The target is phosphopantetheine adenylyltransferase, an enzyme of coenzyme A biosynthesis, from the Bacteroidota/Chlorobiota group.

Target sequence: MLTFDPFTYGHRDVLERALRVFDRVEVTVGVNIEKDTLFSTEERTDLIQRCTEDLDGVRVVAHEGLIVDRARDTGAAALVRGLRQVSDFDAEFRMAFANRKLAPELETVFFMTSEEYALISSSMVRDAHRWEGDVSKFVPPPVVEALKQKKSHRA

Its site combines a nonpolar patch (L66, A91, M95, A98 and L102) with charged residues such as R81, R84, E92 and R94. An 89-residue minibinder meets it mainly with strands and loops.

Starting binder: GSVRMYENDNGNPMVEVEYKGRTYHLMFNATRKEAKIVLVLLNEASEEDAKEVGRLAAKLVAERFRINRPTKVWVFTPDGKELEIEVRP

A model of the two together, with the target as the first chain:
Amino acid sequence: MLTFDPFTYGHRDVLERALRVFDRVEVTVGVNIEKDTLFSTEERTDLIQRCTEDLDGVRVVAHEGLIVDRARDTGAAALVRGLRQVSDFDAEFRMAFANRKLAPELETVFFMTSEEYALISSSMVRDAHRWEGDVSKFVPPPVVEALKQKKSHRA
Amino acid sequence: GSVRMYENDNGNPMVEVEYKGRTYHLMFNATRKEAKIVLVLLNEASEEDAKEVGRLAAKLVAERFRINRPTKVWVFTPDGKELEIEVRP
């Protein structure tokens, strides 16, 4: 579960890797009650659906709450997480232990992103968009089009 | 002494807390619907300090998530302890 503001090729890479191991993968969009996201929850969910329509076994769902509760409610066997760099591991590892204490039967599975996408993040994409940069190498075409429809400033 | 929210390099929501001259980092997950906050403390701390750091972090998270009622908070420490606290609006 992530905010996905917006969905990136890095996120898609993790999803594709997960689909090589699992028959079905849910992309869980975290609902942010704070109104500081670039895209609404509906926009984020729709964009991910459009960016993944070529992939079988994908379900995109918005969820407000703890990810362990979502996993329990759906009977999910594992949480899927991406690792971009070694520095990600400590926080991800500790969160996985916390989630196991809250839901003892829940596993966390990590996938290493490809080197090509290791430096892509939603925050970098939002930052590039703020300065009117070209993001087409970082996000799928539906996201590129949606960003063109969002003004970065009122200038 | 400050409490601020940020995103780590892997896109996870984080809180940074300055307390007694030290900096603490916590990853979090929260739900307004059930008034619950889960905090994962990444820095070593005494149980007493972990609870207070957790309380400071949870107050910011509850404010940002607009949790306007008593909120249950779990603080998971680096040594594997689970601490329960409550924060009020």
């Amino acid at each position: 579960m992530l905010t996905f503001d917006p969905f990136t090729y890095g996120h898609r890479d993790v999803l594709e890797r997960a689909l090589r191991v699992f028959d079905r993968v849910e992309v869980t969009v975290g609902v942010n009650i704070e109104k500081d996201t670039l895209f609404s929850t509906e926009e984020r969910t729709d964009l991910i659906q459009r960016c993944t329509e070529d992939l079988d076994g994908v379900r995109v769902v918005a969820h407000e709450g703890l990810i362990v509760d979502r996993a329990r409610d759906t009977g999910a066997a594992a949480l899927v997480r991406g690792l971009r760099q070694v520095s990600d591991f400590d926080a991800e590892f500790r969160m996985a232990f916390a989630n196991r204490k809250l839901a003892p039967e829940l596993e966390t599975v990590f996938f290493m992103t490809s080197e090509e996408y290791a430096l892509i993040s939603s925050s970098m994409v939002r930052d590039a968009h703020r300065w009117e940069g070209d993001v087409s190498k970082f996000v799928p075409p539906p996201v590129v089009e949606a960003l063109k429809q969002k003004k970065s400033h009122r200038a | 002494g400050s409490v601020r929210m940020y995103e780590n390099d892997n896109g996870n929501p984080m809180v940074e807390v300055e307390y007694k001259g030290r900096t603490y980092h916590l990853m979090f997950n929260a739900t307004r619907k059930e008034a619950k906050i889960v905090l994962v403390l990444l820095n070593e701390a005494s149980e007493e300090d972990a609870k207070e750091v957790g309380r400071l972090a949870a107050k910011l998270v509850a404010e940002r998530f607009r949790i306007n009622r008593p909120t249950k908070v779990w603080v998971f420490t680096p040594d594997g302890k689970e601490l329960e606290i409550e924060v009020r609006p």

All structures and changes in binding here are computed, and none is measured. Each variant is built on the working design, the best so far, and compared with it.

Q: Binder N29, in the third strand, rests on target L66 and hydrogen-bonds to the backbone of I67. Binder F65, in the helix, grazes target I33 and E34. Does N29→Q + F65→T improve complementarity?

A: Yes, predicted binding improves, and both edits enter the working design. Q29 keeps asparagine's contacts, T65 packs against target N32, and binder A30 gains a backbone hydrogen bond to target G65. The longer amide or the smaller helix residue may help the surfaces fit, but this variant cannot separate them.

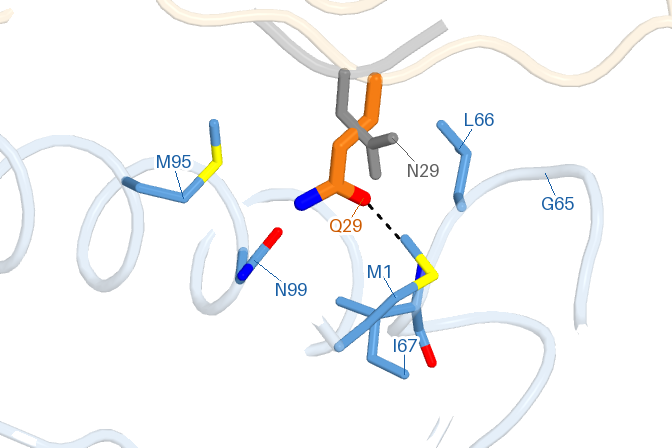
N29→Q near target L66 and I67, with the old side chain gray, the new one orange and target residues blue. In every panel, a dashed line is a polar contact in that particular model; the text counts only contacts that most of the models share.

Q: Binder A30 bonds to target G65, backbone to backbone. What would you expect from A30→V?

A: Expect roughly unchanged binding, so alanine stays. Valine contacts target I33 and binder Q29 gains a hydrogen bond to target N99, but the G65 bond and binder T65's packing on target N32 disappear. The gains and losses may cancel.

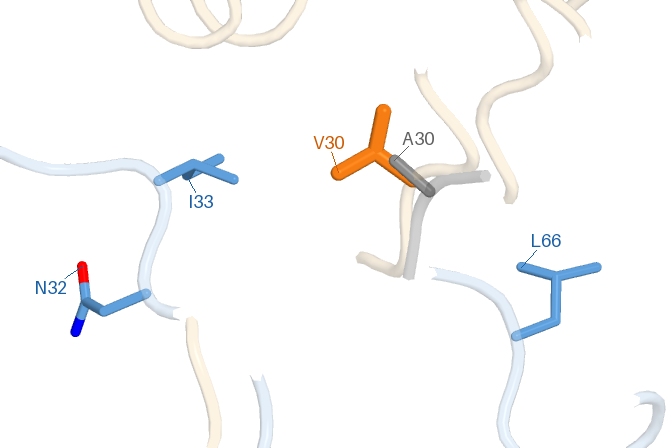
A30→V beside target N32, I33 and L66.

Q: Binder E34 sits in a loop near target D69, another negative charge. Is E34→W favourable or unfavourable?

A: Neither; it looks neutral in the prediction and is set aside. Tryptophan removes the like-charge pairing but finds no lasting partner. Perhaps the repulsion costs little in a loop that water can reach.

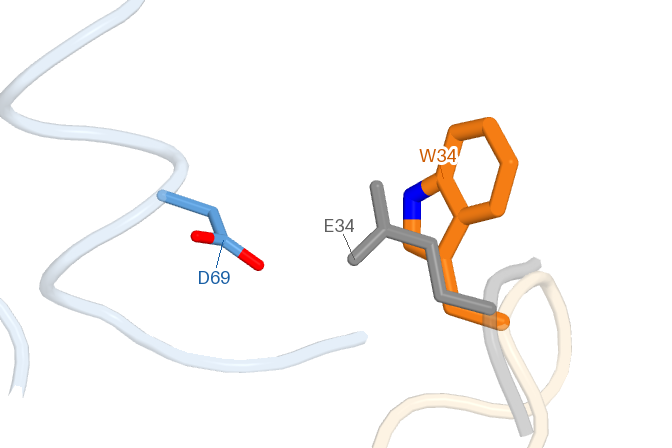
E34→W near target D69.

Q: Binder F28, in the third strand, lies against target I33. Does F28→W retain, exceed or fall short of the working design's binding?

A: It is predicted to exceed it, and W28 is kept. The larger ring packs on target E34, and binder E7 gains a salt bridge to target K35. Binder A30 loses its bond to target G65, binder R64 its salt bridge to target D36, and binder T65 its contact with target N32. Tryptophan may seat this target loop better, though the mixed exchange leaves the cause uncertain.

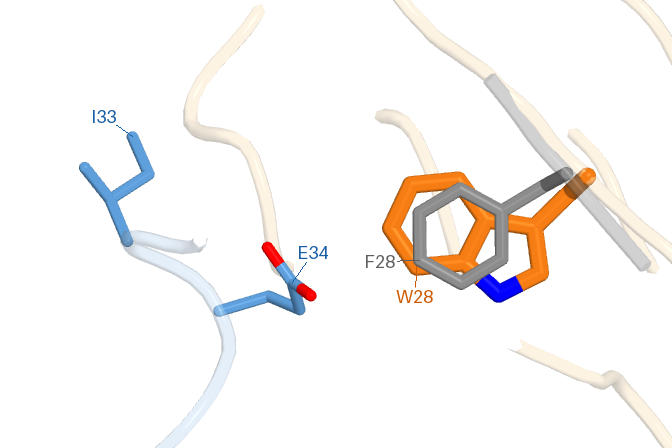
F28→W beside target I33 and E34.

Q: Binder K33, in a loop, only brushes target E64. Does K33→R make a better match?

A: No, computed binding is about the same, and lysine remains. Arginine makes no consistent target contact. An opposite charge nearby does not guarantee a salt bridge.

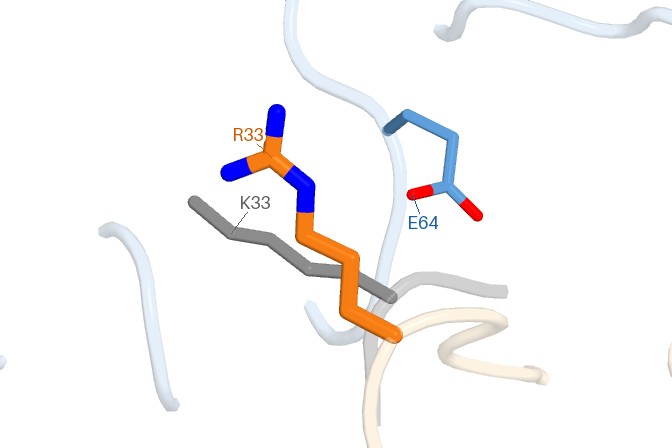
K33→R near target E64.

Q: Binder Q29 packs on target L66 and hydrogen-bonds to the I67 backbone. What should happen with Q29→R?

A: Expect weaker binding, so glutamine stays. Arginine reaches target M95 but gives up both earlier contacts and brings positive charge near target R81. The binder also loses E7's bridge to target K35 and R32's backbone bond to target E64. A neutral amide, whether asparagine or glutamine, probably suits this spot because it can bond to the backbone without repulsion.

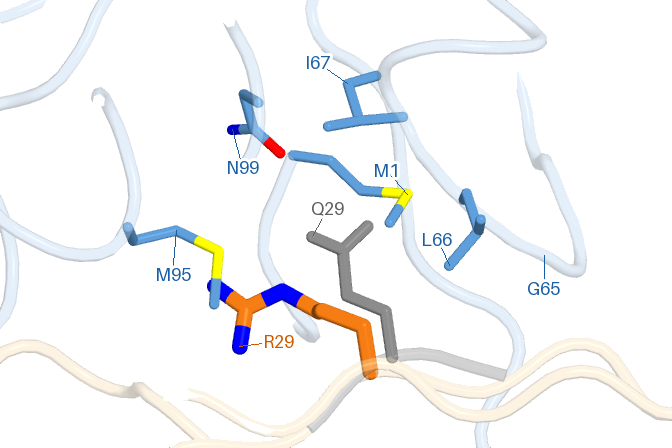
Q29→R among target L66, I67, M95 and N99.

Q: Binder E82, in the sixth strand, makes slight contact with target K101. Would E82→A help or hurt?

A: Neither, by the prediction, and the edit is dropped. Alanine skims K101 just as glutamate does, suggesting that the acid contributes little.

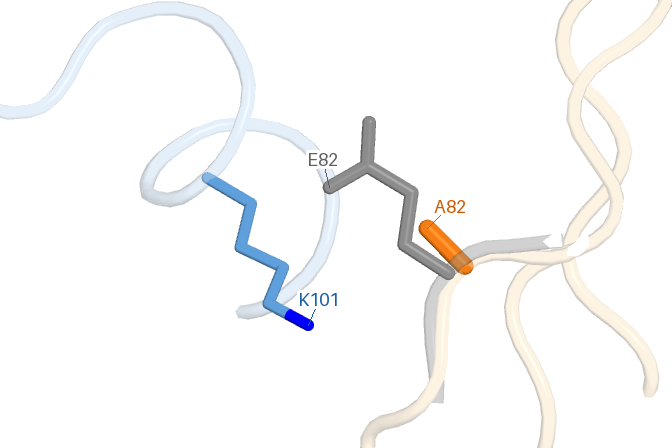
E82→A near target K101.

Q: Neighbouring binder K81 has no stable contact with the target. How does K81→E compare with the working design?

A: It retains about the same predicted binding and is not adopted. Glutamate comes just within reach of target K101 without forming a salt bridge, while binder R32 loses its backbone bond to target E64. Charge at this edge seems to matter little.

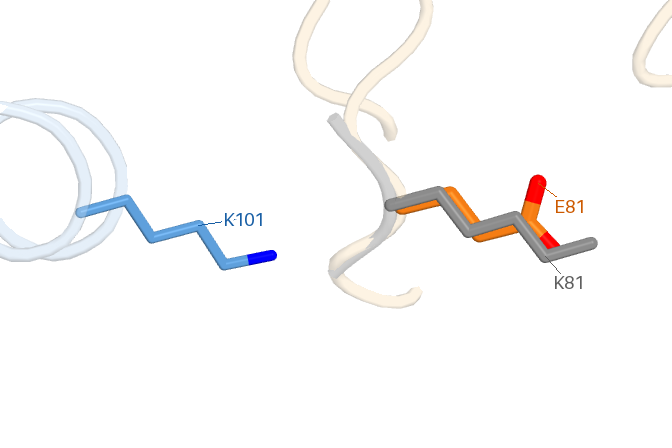
K81→E near target K101.

Q: Binder T31, in the third strand, presses on target G65. Does T31→S improve the fit?

A: Yes, modelled binding improves, and S31 joins the working design. Serine touches target E64, G65 and L66 only lightly, and binder K36 gains a salt bridge to target D69. Removing a methyl group may let the strand settle so that this pair can form.

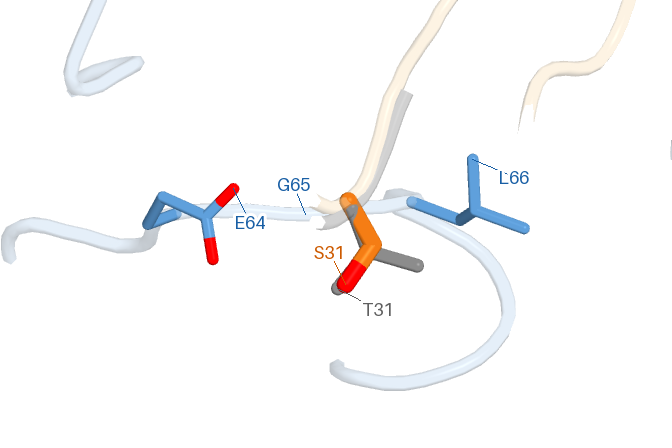
T31→S beside target E64, G65 and L66.

Q: Binder A30 now lightly touches target E64, G65 and L66. What would you expect from A30→L?

A: Expect weaker binding; alanine is kept. Leucine only grazes target N32, G65 and L66. Binder Q29 picks up target M95 and N99, but the salt bridges from binder E7 to target K35 and binder K36 to target D69 both break. With valine neutral in an earlier design, added bulk here seems to buy nothing, and leucine may disturb the alignment.

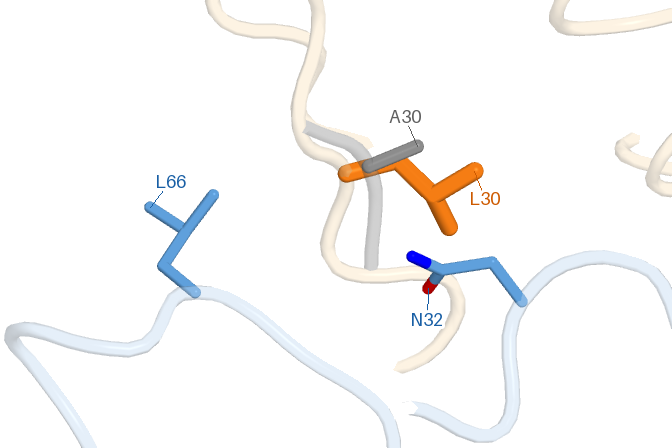
A30→L beside target N32 and L66.

Q: Binder G11, in the second strand, just reaches target L2, while binder S31 skims target E64, G65 and L66. Is G11→F + S31→V favourable or unfavourable?

A: It is strongly unfavourable in the prediction, and neither edit is kept. The binder shifts position, with F11 brushing target R81 and V31 packing on target V68 and L102. Binder N10 gains a hydrogen bond to target D88 but loses those to G82 and E92, and binder E7's bridge to target K35 goes. Either enlargement could be displacing the binder.

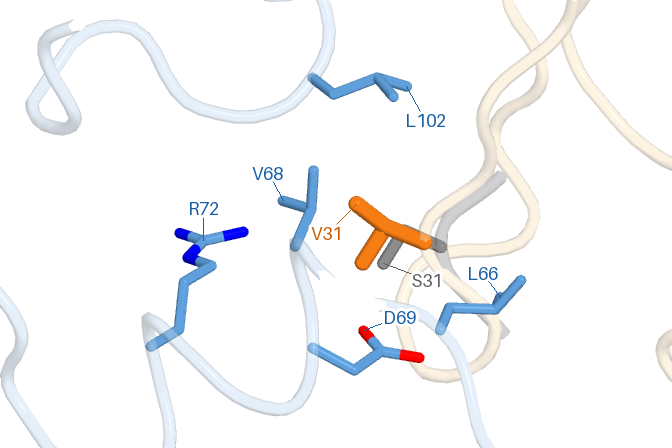
S31→V, with the old binder laid onto the new pose, near target L66, V68 and L102.

Q: Binder N10, in a loop, hydrogen-bonds to target R84, E92 and the G82 backbone, and packs on D88. Does N10→E match, exceed or fall short of the working design?

A: It is predicted to fall short, so asparagine remains. Glutamate forms a salt bridge with R84, and binder W74 gains contact with target L102. However, the bonds to G82 and E92 vanish, and the new charge lies against acidic D88. An amide both donates and accepts hydrogen bonds, which likely suits these mixed partners better than a carboxylate that only accepts.

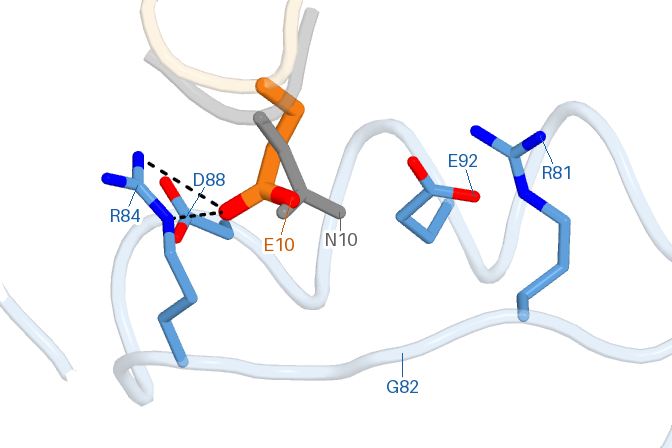
N10→E among target G82, R84, D88 and E92.

Q: Binder E34 still lies near target D69, and binder P78, in a loop, hydrogen-bonds through its backbone to target R94. Does E34→I + P78→K improve complementarity?

A: No, predicted binding worsens, and both edits are discarded. I34 hardly touches D69, and K78 grazes target D90 and R94 without the backbone bond. Binder W28's packing on target E34 and binder K36's bridge to D69 are also lost. Proline may hold its loop in shape for bonding, but neither edit is tested alone, so the cause stays open.

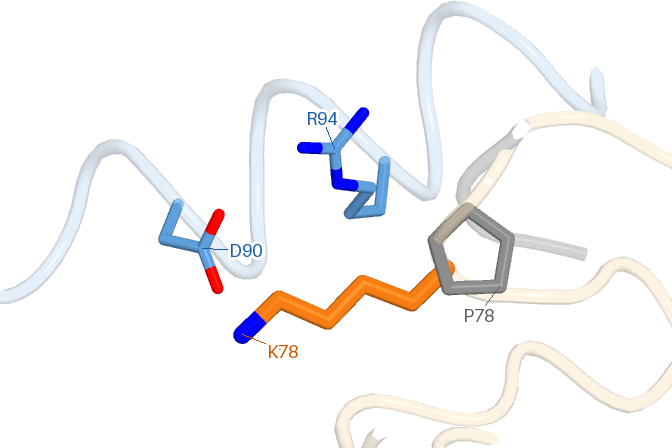
P78→K near target D90 and R94.

Q: Binder G11 has only its faint contact with target L2. What would you expect from G11→V alone?

A: Expect much weaker binding, so glycine stays. The binder again moves, leaving valine in light contact with target R81, A91 and E92. Despite new packing elsewhere, binder N10 loses target G82 and D88, and binder E7 loses target K35. Both variants that replace this glycine fare badly, suggesting that its small size or backbone freedom helps position N10.

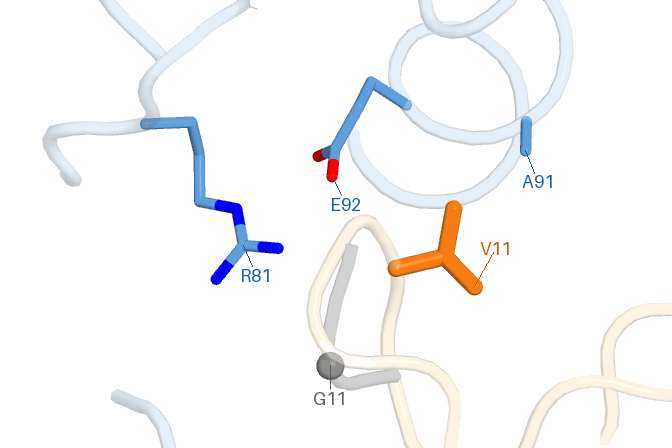
G11→V, with the old binder laid onto the new pose, near target R81, A91 and E92.

Q: Binder T65 now packs on target E34. Is T65→F, restoring the starting residue, favourable or unfavourable?

A: It is predicted to be unfavourable, and threonine is kept. Phenylalanine gives up that packing and merely brushes target I33, although binder W74 gains contact with target L102. The smaller, polar residue appears to fit this loop better, supporting a contribution from F65→T in its own right.

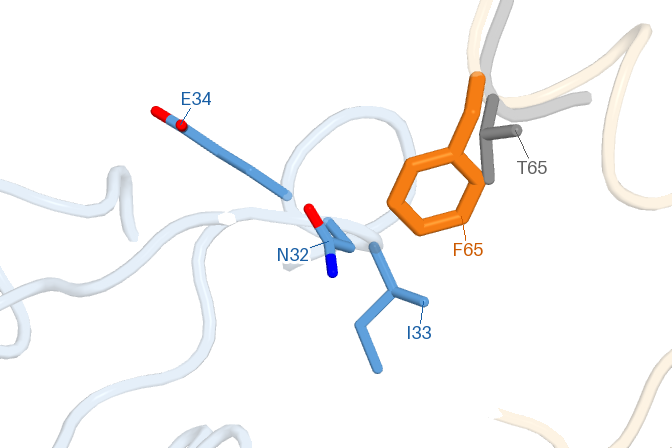
T65→F beside target N32, I33 and E34.

The best design overall carries F28→W + N29→Q + T31→S + F65→T. Its predicted binding is far better than the start's, and its interface is modelled with confidence.

Final binder: GSVRMYENDNGNPMVEVEYKGRTYHLMWQASRKEAKIVLVLLNEASEEDAKEVGRLAAKLVAERTRINRPTKVWVFTPDGKELEIEVRP

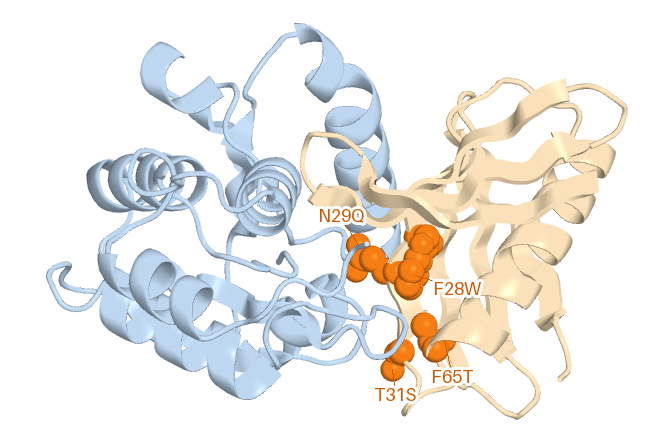
The final complex, with the target pale blue, the binder pale orange and side chains that differ from the start as orange spheres.

The predictions favour a binder that covers the target's nonpolar patch and meets its polar rim precisely. Binder M27, V38, V40, L42 and F76 supply hydrophobic packing across target L66, A91, R94, M95, A98 and L102, though no variant probes them. Neutral amides suit binder positions 10 and 12, among target R81, G82, R84 and E92, and position 29, at the I67 backbone. Binder D9, P78 and G80 add backbone bonds to target R84, R94 and K101.

Around the rim, the preferred design has tryptophan at 28 and threonine at 65 against target E34, with small residues at 30 and 31 and glycine at 11. Salt bridges join binder E7 to target K35 and R126, and binder K36 to target D69. The predictions argue against bulk at 11, leucine at 30, phenylalanine at 65, an acid at 10 and arginine at 29, and show little to gain from the single edits tried at 33, 34, 81 and 82.